# Mutating a nanobody against the chaperone NapD

The target is the chaperone NapD from Alphaproteobacteria: MNSSVHIASLVVQCRPEKLGQVQTAIAAEPGTEIHAADPAGKLVVVVETATEGAITDLSFRLGHTDGVLSCNLVYHAVDDGEAAPFQGSSA

The starting nanobody, numbered sequentially along its chain, is: QVKLEESGGGLVQAGGSLRLSCAASGSTISRLVMGWFRQAPGKEREFVADIIGKRGYTYYADSVKGRFTIYRDNYKNTVYLQMNSLKPEDTAVYYCNAIDLLYERHYWGQGTQVTVSS

Computed backbone of the complex, before any changes:
């Protein structure tokens, strides 16, 4: 019996002068990695969670982090017996 | 500008195996969502598998779970699709796909034909 593994990517836009602080805040979140970032304050965060709700909670916390202007889910996959991946925007 | 070059397609009997390769240039694949799609004649292009993140998280379409494995070699900047227990319904042109989520850019290879005879 597999436990569910959710993999999601969030695109975070922040004020460029807050980039270091935002990266530190992201690094403190469990299961996250900074997949990509640029100096203009755009980051791609990949996260592994046990539930879909944890992704929503993370998105909310990052969206309310000082210096963050937006945080949007752009990728979501579930690696278990579930059959509902979020892949529709790739084309 | 990312460029993708697929190889490894061919004709194989049902139950057989093939390994597809997609060599990338123009960016490091660890910064991209790398994946495979396929398109059979007269059908829409469909998702097969992808791999994302520095840890290499993978996801598969239900129709290929347990038979296909996606993996990558970051030093060769190449992603692979190992296809086992092939079925005639796996016959398609297989396309390598790369997505740069940071800049919202999508890249496609030209495709490689896989034909599975019964």
């Amino acid at each position: 019996m597999n436990s569910s593994v959710h993999i999601a990517s969030l695109v975070v836009q922040c004020r460029p002068e807050k980039l270091g602080q935002v990266q530190t805040a992201i690094a403190a979140e469990p299961g996250t990695e900074i997949h990509a970032a640029d100096p203009a304050g755009k980051l791609v965060v990949v996260v592994e969670t046990a539930t879909e709700g944890a992704i929503t909670d993370l998105s909310f916390r990052l969206g309310h982090t000082d210096g963050v202007l937006s945080c949007n889910l752009v990728y979501h996959a579930v690696d278990d017996g579930e059959a509902a991946p979020f892949q529709g925007s790739s084309a | 500008q990312v460029k993708l070059e697929e190889s490894g397609g061919g004709l194989v009997q049902a139950g057989g195996s093939l390994r597809l390769s997609c060599a990338a240039s123009g960016s490091t694949i660890s910064r991209l969502v790398m994946g495979w799609f396929r398109q059979a004649p007269g059908k829409e292009r469909e998702f097969v598998a992808d791999i994302i993140g520095k840890r290499g998280y993978t996801y598969y379409a239900d129709s290929v779970k347990g038979r296909f494995t996606i993996y990558r070699d970051n030093y060769k900047n190449t992603v692979y699709l190992q296809m086992n227990s092939l079925k005639p319904e796996d016959t398609a042109v297989y396309y390598c796909n790369a997505i740069d989520l940071l800049y919202e850019r999508h890249y496609w290879g030209q495709g490689t034909q896989v034909t599975v005879s019964s």

All structures and binding effects described here come from computation, and none is an experimental finding.

## Round 1: L32P and K54R

What happens when the binder takes L32P in CDR1 and K54R in CDR2? Predicted binding is weaker, so the starting design stays. Binder K54 lies against target E33 and hydrogen-bonds to E33 and I34, while binder L32 grazes target H35. The variant cannot be placed reliably. Proline may distort the loop, but either mutation could be responsible.

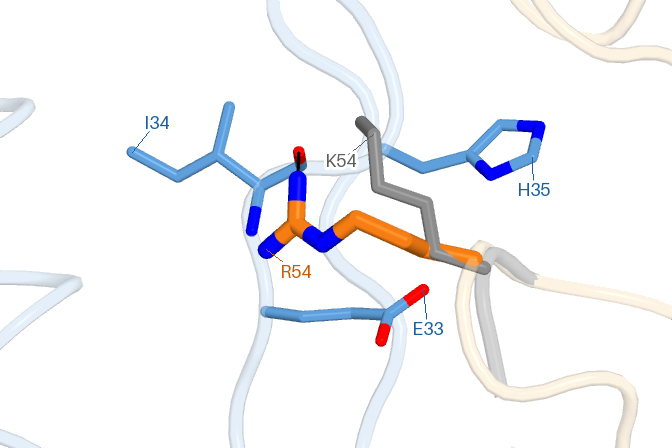
K54R beside target E33, I34 and H35, with the old side chain gray, the new one orange and target residues blue. Dashes in these pictures mark polar contacts in a single prediction; a bond that most other predictions lack is treated as absent in the text.

## Round 2: G53D

How does the binder respond to an added carboxylate, G53D? It is predicted to bind more weakly, and glycine stays. G53 sits close to target E33, H35 and V46. The variant's position is uncertain, but aspartate plausibly crowds this spot or repels E33.

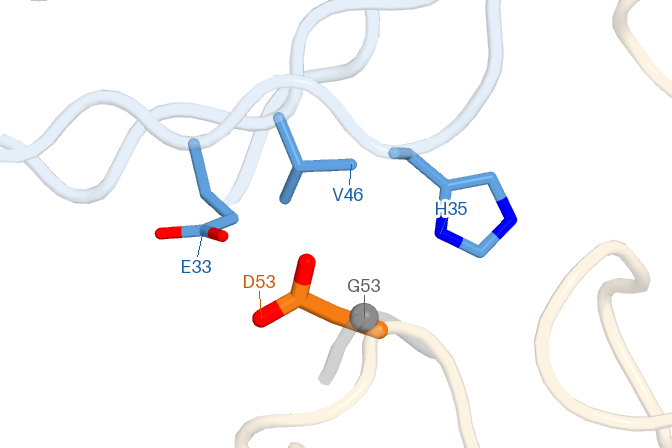
G53D near target E33, H35 and V46.

## Round 3: Y59A and Y103F

What about replacing two binder tyrosines, with Y59A and Y103F? Predicted binding hardly changes, and neither mutation is kept. Y59 rests on target A77, V78 and P85, and Y103 brushes target D38. With no dependable structure for the variant, the contacts cannot explain this tolerance.

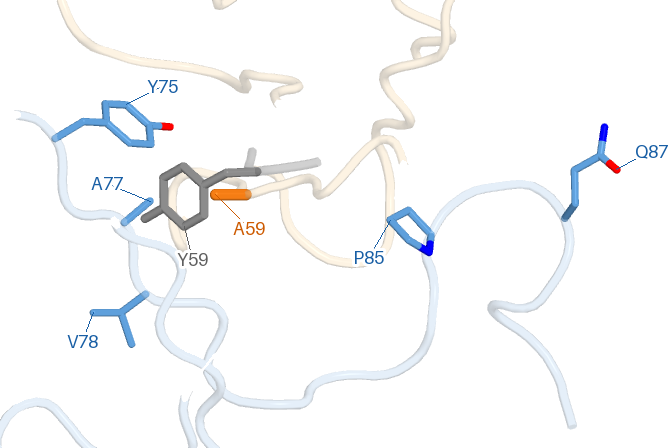
Y59A with target A77, V78 and P85.

## Round 4: L101F

What does an aromatic ring in CDR3, L101F, do? It is predicted to boost binding, giving a new best design so far. Leucine touches target V44 and V74; phenylalanine keeps both and reaches Y75, suggesting that it fills this hydrophobic patch better.

The binder also shifts. Its E104 gains a salt bridge to target K42, its K54 meets target H35, and its S30 takes over from R31 in forming a backbone hydrogen bond to H35.

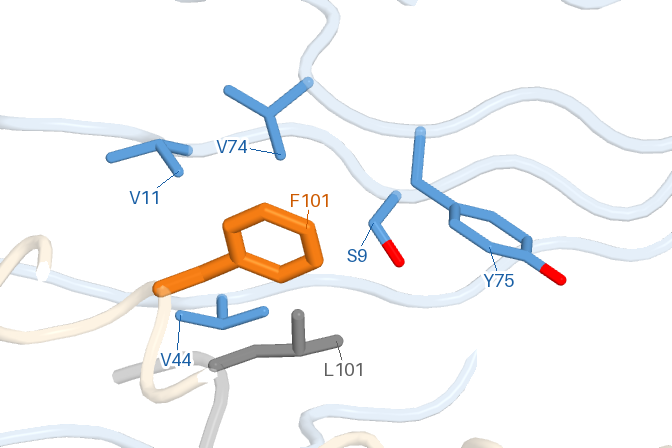
L101F with target V44, V74 and Y75.

## Round 5: R31Y and G56N

Where do R31Y in CDR1 and G56N in CDR2 lead? To weaker predicted binding, so both are dropped. Either residue at 31 only skims target H35, and position 56 loses a faint contact with target Q87. The binder moves, however, breaking the links from its S30 and K54 to target H35 and the salt bridge from its R55 to target E33. These indirect losses may explain the decline.

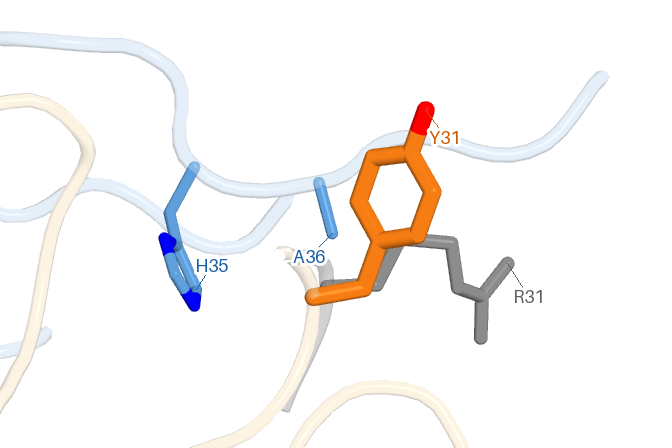
R31Y near target H35 and A36.

## Round 6: R31I

And if that arginine becomes isoleucine, R31I? Predicted binding stays about level, and the mutation is not adopted. I31 takes over the backbone hydrogen bond to target H35 from binder S30. As the binder resettles, its L32 gains target H35 and V46 and its V33 gains Y75, while its D50 and I52 lose packing against Y75 and V46, respectively. Gains and losses appear to cancel.

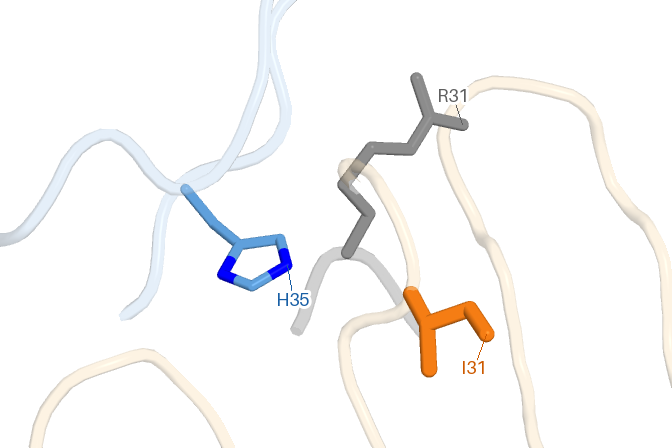
R31I beside target H35.

## Round 7: Y103R

Does a positive charge in CDR3, Y103R, make a difference? The variant is predicted to bind about as tightly, so the best design so far stands. Tyrosine has only a glancing contact with target D38. Although arginine could pair with that aspartate, it finds no lasting partner in the shifted complex.

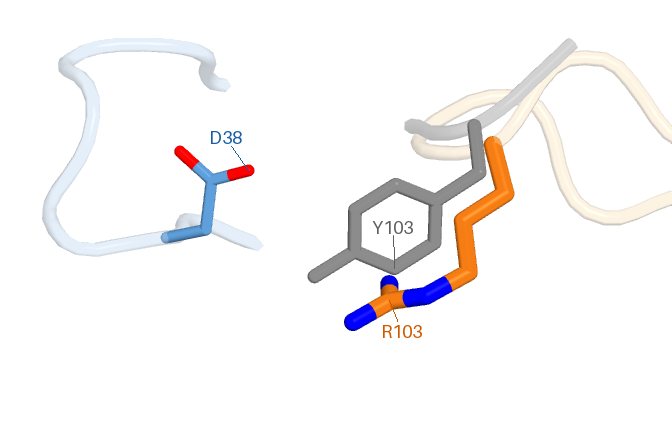
Y103R near target D38.

## Round 8: R31I and I99R

What if R31I comes together with I99R in CDR3? Predicted binding is much stronger, and both mutations join L101F in the best design so far. I31 again makes the backbone hydrogen bond to target H35, and R99 lightly touches target Y75, where I99 had no steady contact. The binder shifts so that its L32 lies against target H35, V44 and V46, while its I52 leaves V46 and its F101 leaves V44.

Since R31I alone changes little, the gain seems to need I99R, by itself or in combination. Arginine's contact is so light that its effect may be indirect, perhaps through loop arrangement.

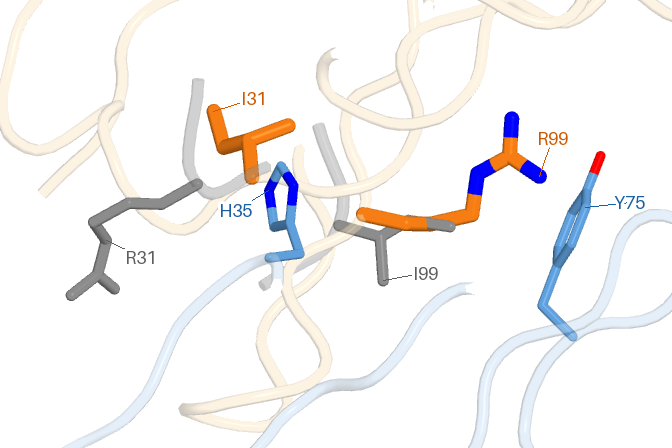
R31I and I99R with target H35 and Y75.

## Round 9: I31T and L102S

How do two small polar side chains, I31T and L102S, fare? They are predicted to diminish binding greatly and are discarded. Binder L102 nestles among target A36, A37, K42 and V44, with a backbone hydrogen bond to K42, while I31 bonds to target H35. The variant has no reliable placement. Losing leucine's nonpolar bulk is a likely cause, though I31T may contribute.

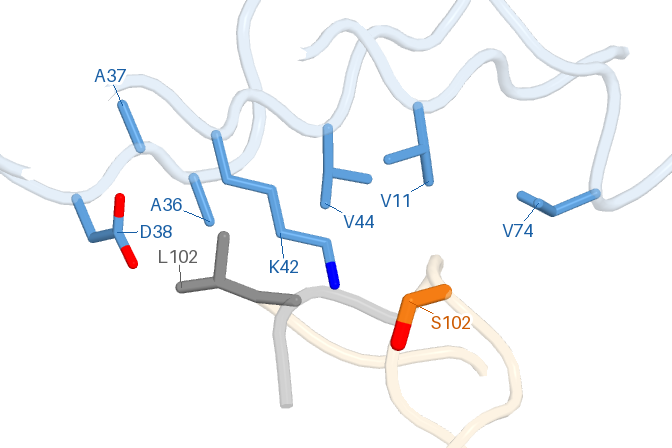
L102S, laid onto the earlier design's pose, with target A36, A37, K42 and V44.

## Round 10: D50V and E104D

What follows from changing two binder acids, with D50V and E104D? The variant is predicted to bind more weakly, so both original residues stay. Valine cannot make the hydrogen bond that D50 forms with target Y75. The salt bridge to target K42 also disappears, probably because aspartate is a carbon shorter than glutamate. Either loss could matter.

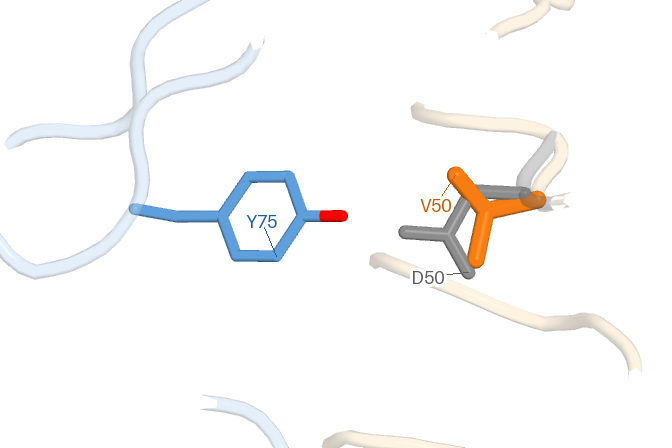
D50V beside target Y75, with the old binder laid onto the new pose.

## Round 11: V33P and R55T

What is the effect of V33P in CDR1 with R55T in CDR2? Predicted binding is far weaker, and neither is kept. Binder V33 sits against target Y75, while binder R55 now has only marginal contact with target E33. The new complex is too uncertain to interpret, although proline, lacking a backbone amide hydrogen, may disturb the local structure.

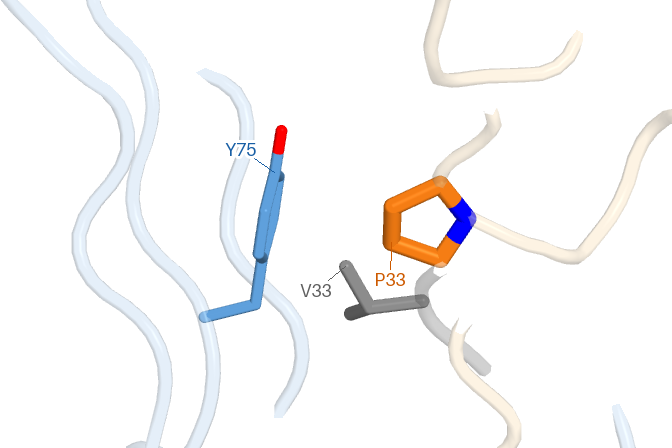
V33P beside target Y75.

## Round 12: F101L

What if leucine returns, through F101L? The binder is predicted to bind much more weakly, so phenylalanine stays. Both residues touch target V74, and although the binder shifts, the contacts do not explain so large a drop. The result does agree with round 4 in favoring the ring.

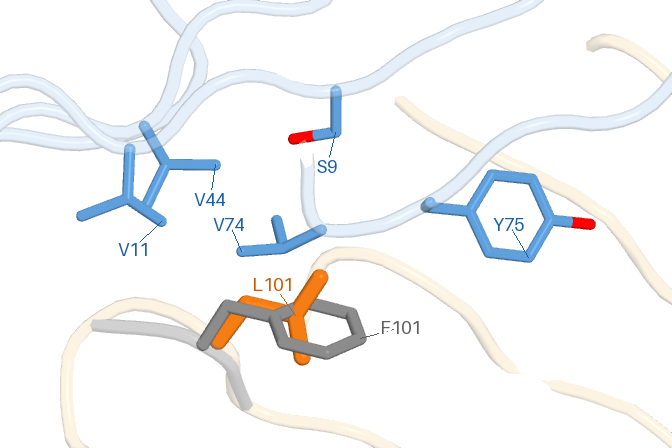
F101L with target V44, V74 and Y75.

## Round 13: I52M and F101W

How does a flexible methionine, I52M, work alongside a larger ring, F101W? Predicted binding is far weaker, and the pair is rejected. M52 keeps target I7 and Y75 and adds V46, while W101 still meets target V74. Binder L32 loses V46, and binder L102 gains target D38. Tryptophan may fit poorly, or methionine may displace L32; this round cannot separate the two.

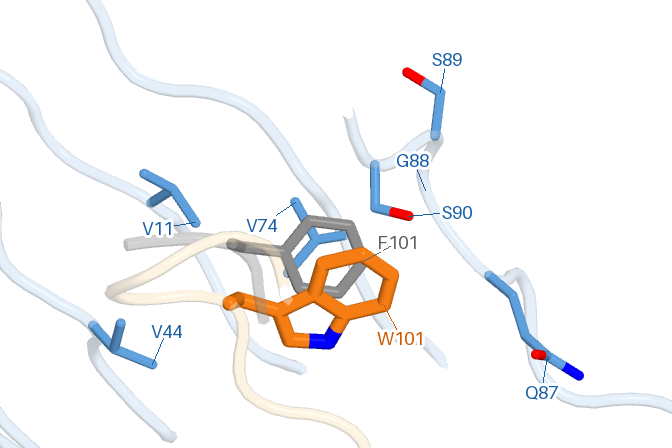
F101W with target V11, V44 and V74.

## Round 14: F101I and E104W

What do F101I and E104W do together in CDR3? They are predicted to diminish binding sharply and are not carried forward. They remove both the ring that meets target V74 and the charge that pairs with target K42. Either could be costly, but the variant yields no trustworthy structure.

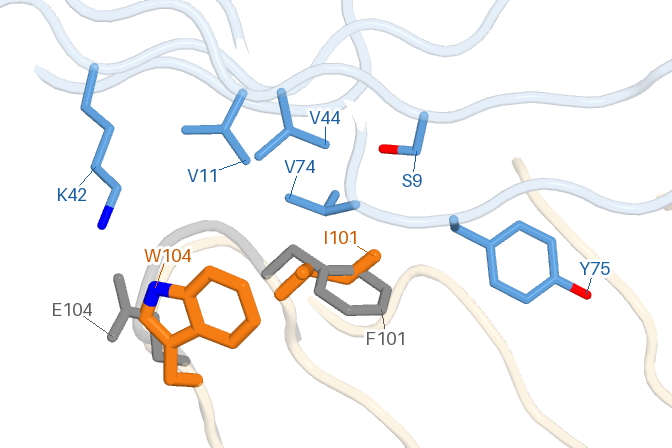
F101I and E104W with target K42, V44, V74 and Y75.

## Round 15: G56S and Y57F

How does CDR2 respond to G56S with Y57F? Predicted binding is essentially unchanged, and the best design so far stays. Neither residue at 56 engages the target steadily. F57 keeps target I7 but loses tyrosine's contact and hydrogen bond with target E48, while binder Y59 gains target D79.

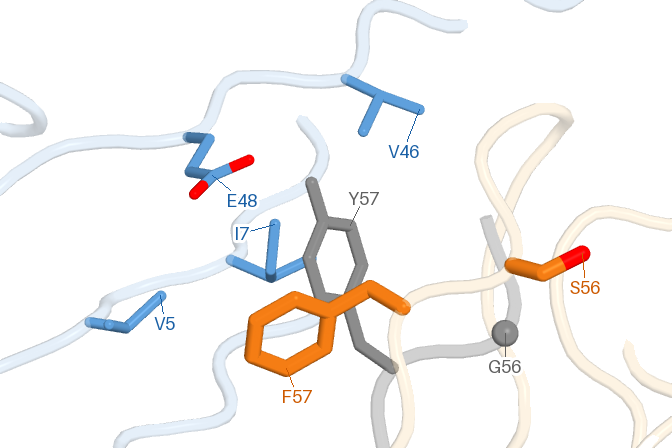
Y57F and G56S near target I7, V46 and E48.

## Round 16: Y57F

What does Y57F do alone? Again predicted binding is about the same, and tyrosine is retained. The ring holds target I7 and lets go of E48; binder L102 gains target D38, and binder L32 loses target V44. The hydroxyl's bond apparently adds little, perhaps because water serves E48 equally well.

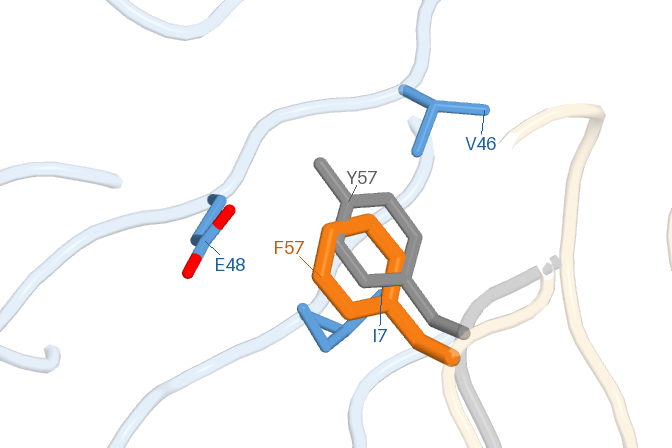
Y57F with target I7, V46 and E48.

## Round 17: Y57R and F101L

What happens when Y57R accompanies F101L? The variant is predicted to bind far more weakly and is set aside. R57 still touches target I7 and forms a salt bridge with E48, and L101 keeps target V74. The binder shifts, costing its K54 a hydrogen bond to the backbone of target H35 and its L102 the contact with target A37. F101L alone causes a large drop, so arginine need not be to blame, but its salt bridge brings no rescue.

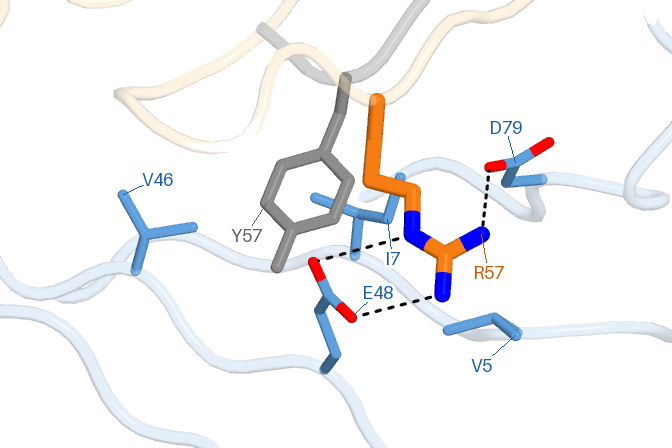
Y57R with target I7, V46 and E48.

## Round 18: Y103R and H106E

What comes of adding opposite charges to CDR3, Y103R and H106E? The variant is predicted to bind more tightly, and both mutations are kept. Neither position contacts the target steadily, before or after, although binder L102 gains target D38. That contact also appears in rounds 13 and 16 without benefit, so it is a poor explanation. The charges may steady the loop, but H106E is never tested alone, and Y103R only in an earlier design.

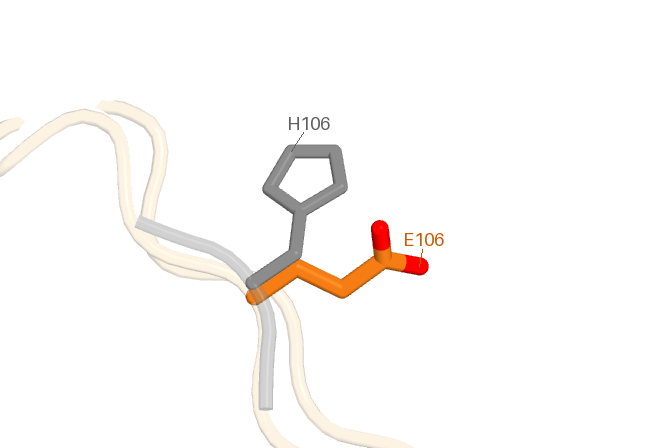
H106E, with no target residue close enough to be drawn.

## What NapD wants from a binder

The best design overall carries R31I, I99R, L101F, Y103R and H106E. It has a confidently modelled interface and is predicted to bind much more tightly than the starting nanobody: QVKLEESGGGLVQAGGSLRLSCAASGSTISILVMGWFRQAPGKEREFVADIIGKRGYTYYADSVKGRFTIYRDNYKNTVYLQMNSLKPEDTAVYYCNARDFLREREYWGQGTQVTVSS

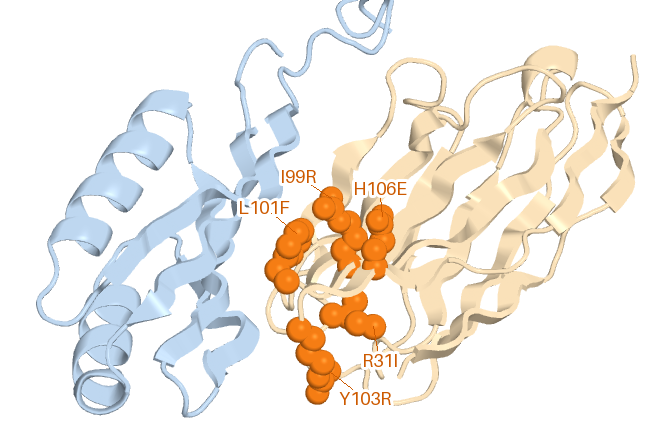
The whole final complex, with the target pale blue, the binder pale orange and side chains that differ from the start as orange spheres.

The predictions favor well-fitted hydrophobic side chains across NapD's strands. The clearest preference is for phenylalanine at binder 101, against target V74 and Y75. Beside it, binder L102 fits among target A36, A37, K42 and V44. Binder L32, V33 and I52 extend the nonpolar surface over target H35, V46, Y75 and I7. At binder 57, either tyrosine or phenylalanine serves to cover target I7.

The favored design also keeps polar links: binder I31 and K54 bond to the target's E33–H35 edge, binder D50 to target Y75, and binder E104 to target K42. Arginine at 99 alongside I31, and the R103 and E106 pair, improve predicted binding despite little direct contact from these charged residues.

The predictions argue against leucine at binder 101 and aspartate at 53. With less certainty, because the mutations come in pairs, they also disfavor proline at 32 or 33, tryptophan or isoleucine at 101, serine at 102, and replacing D50 or E104.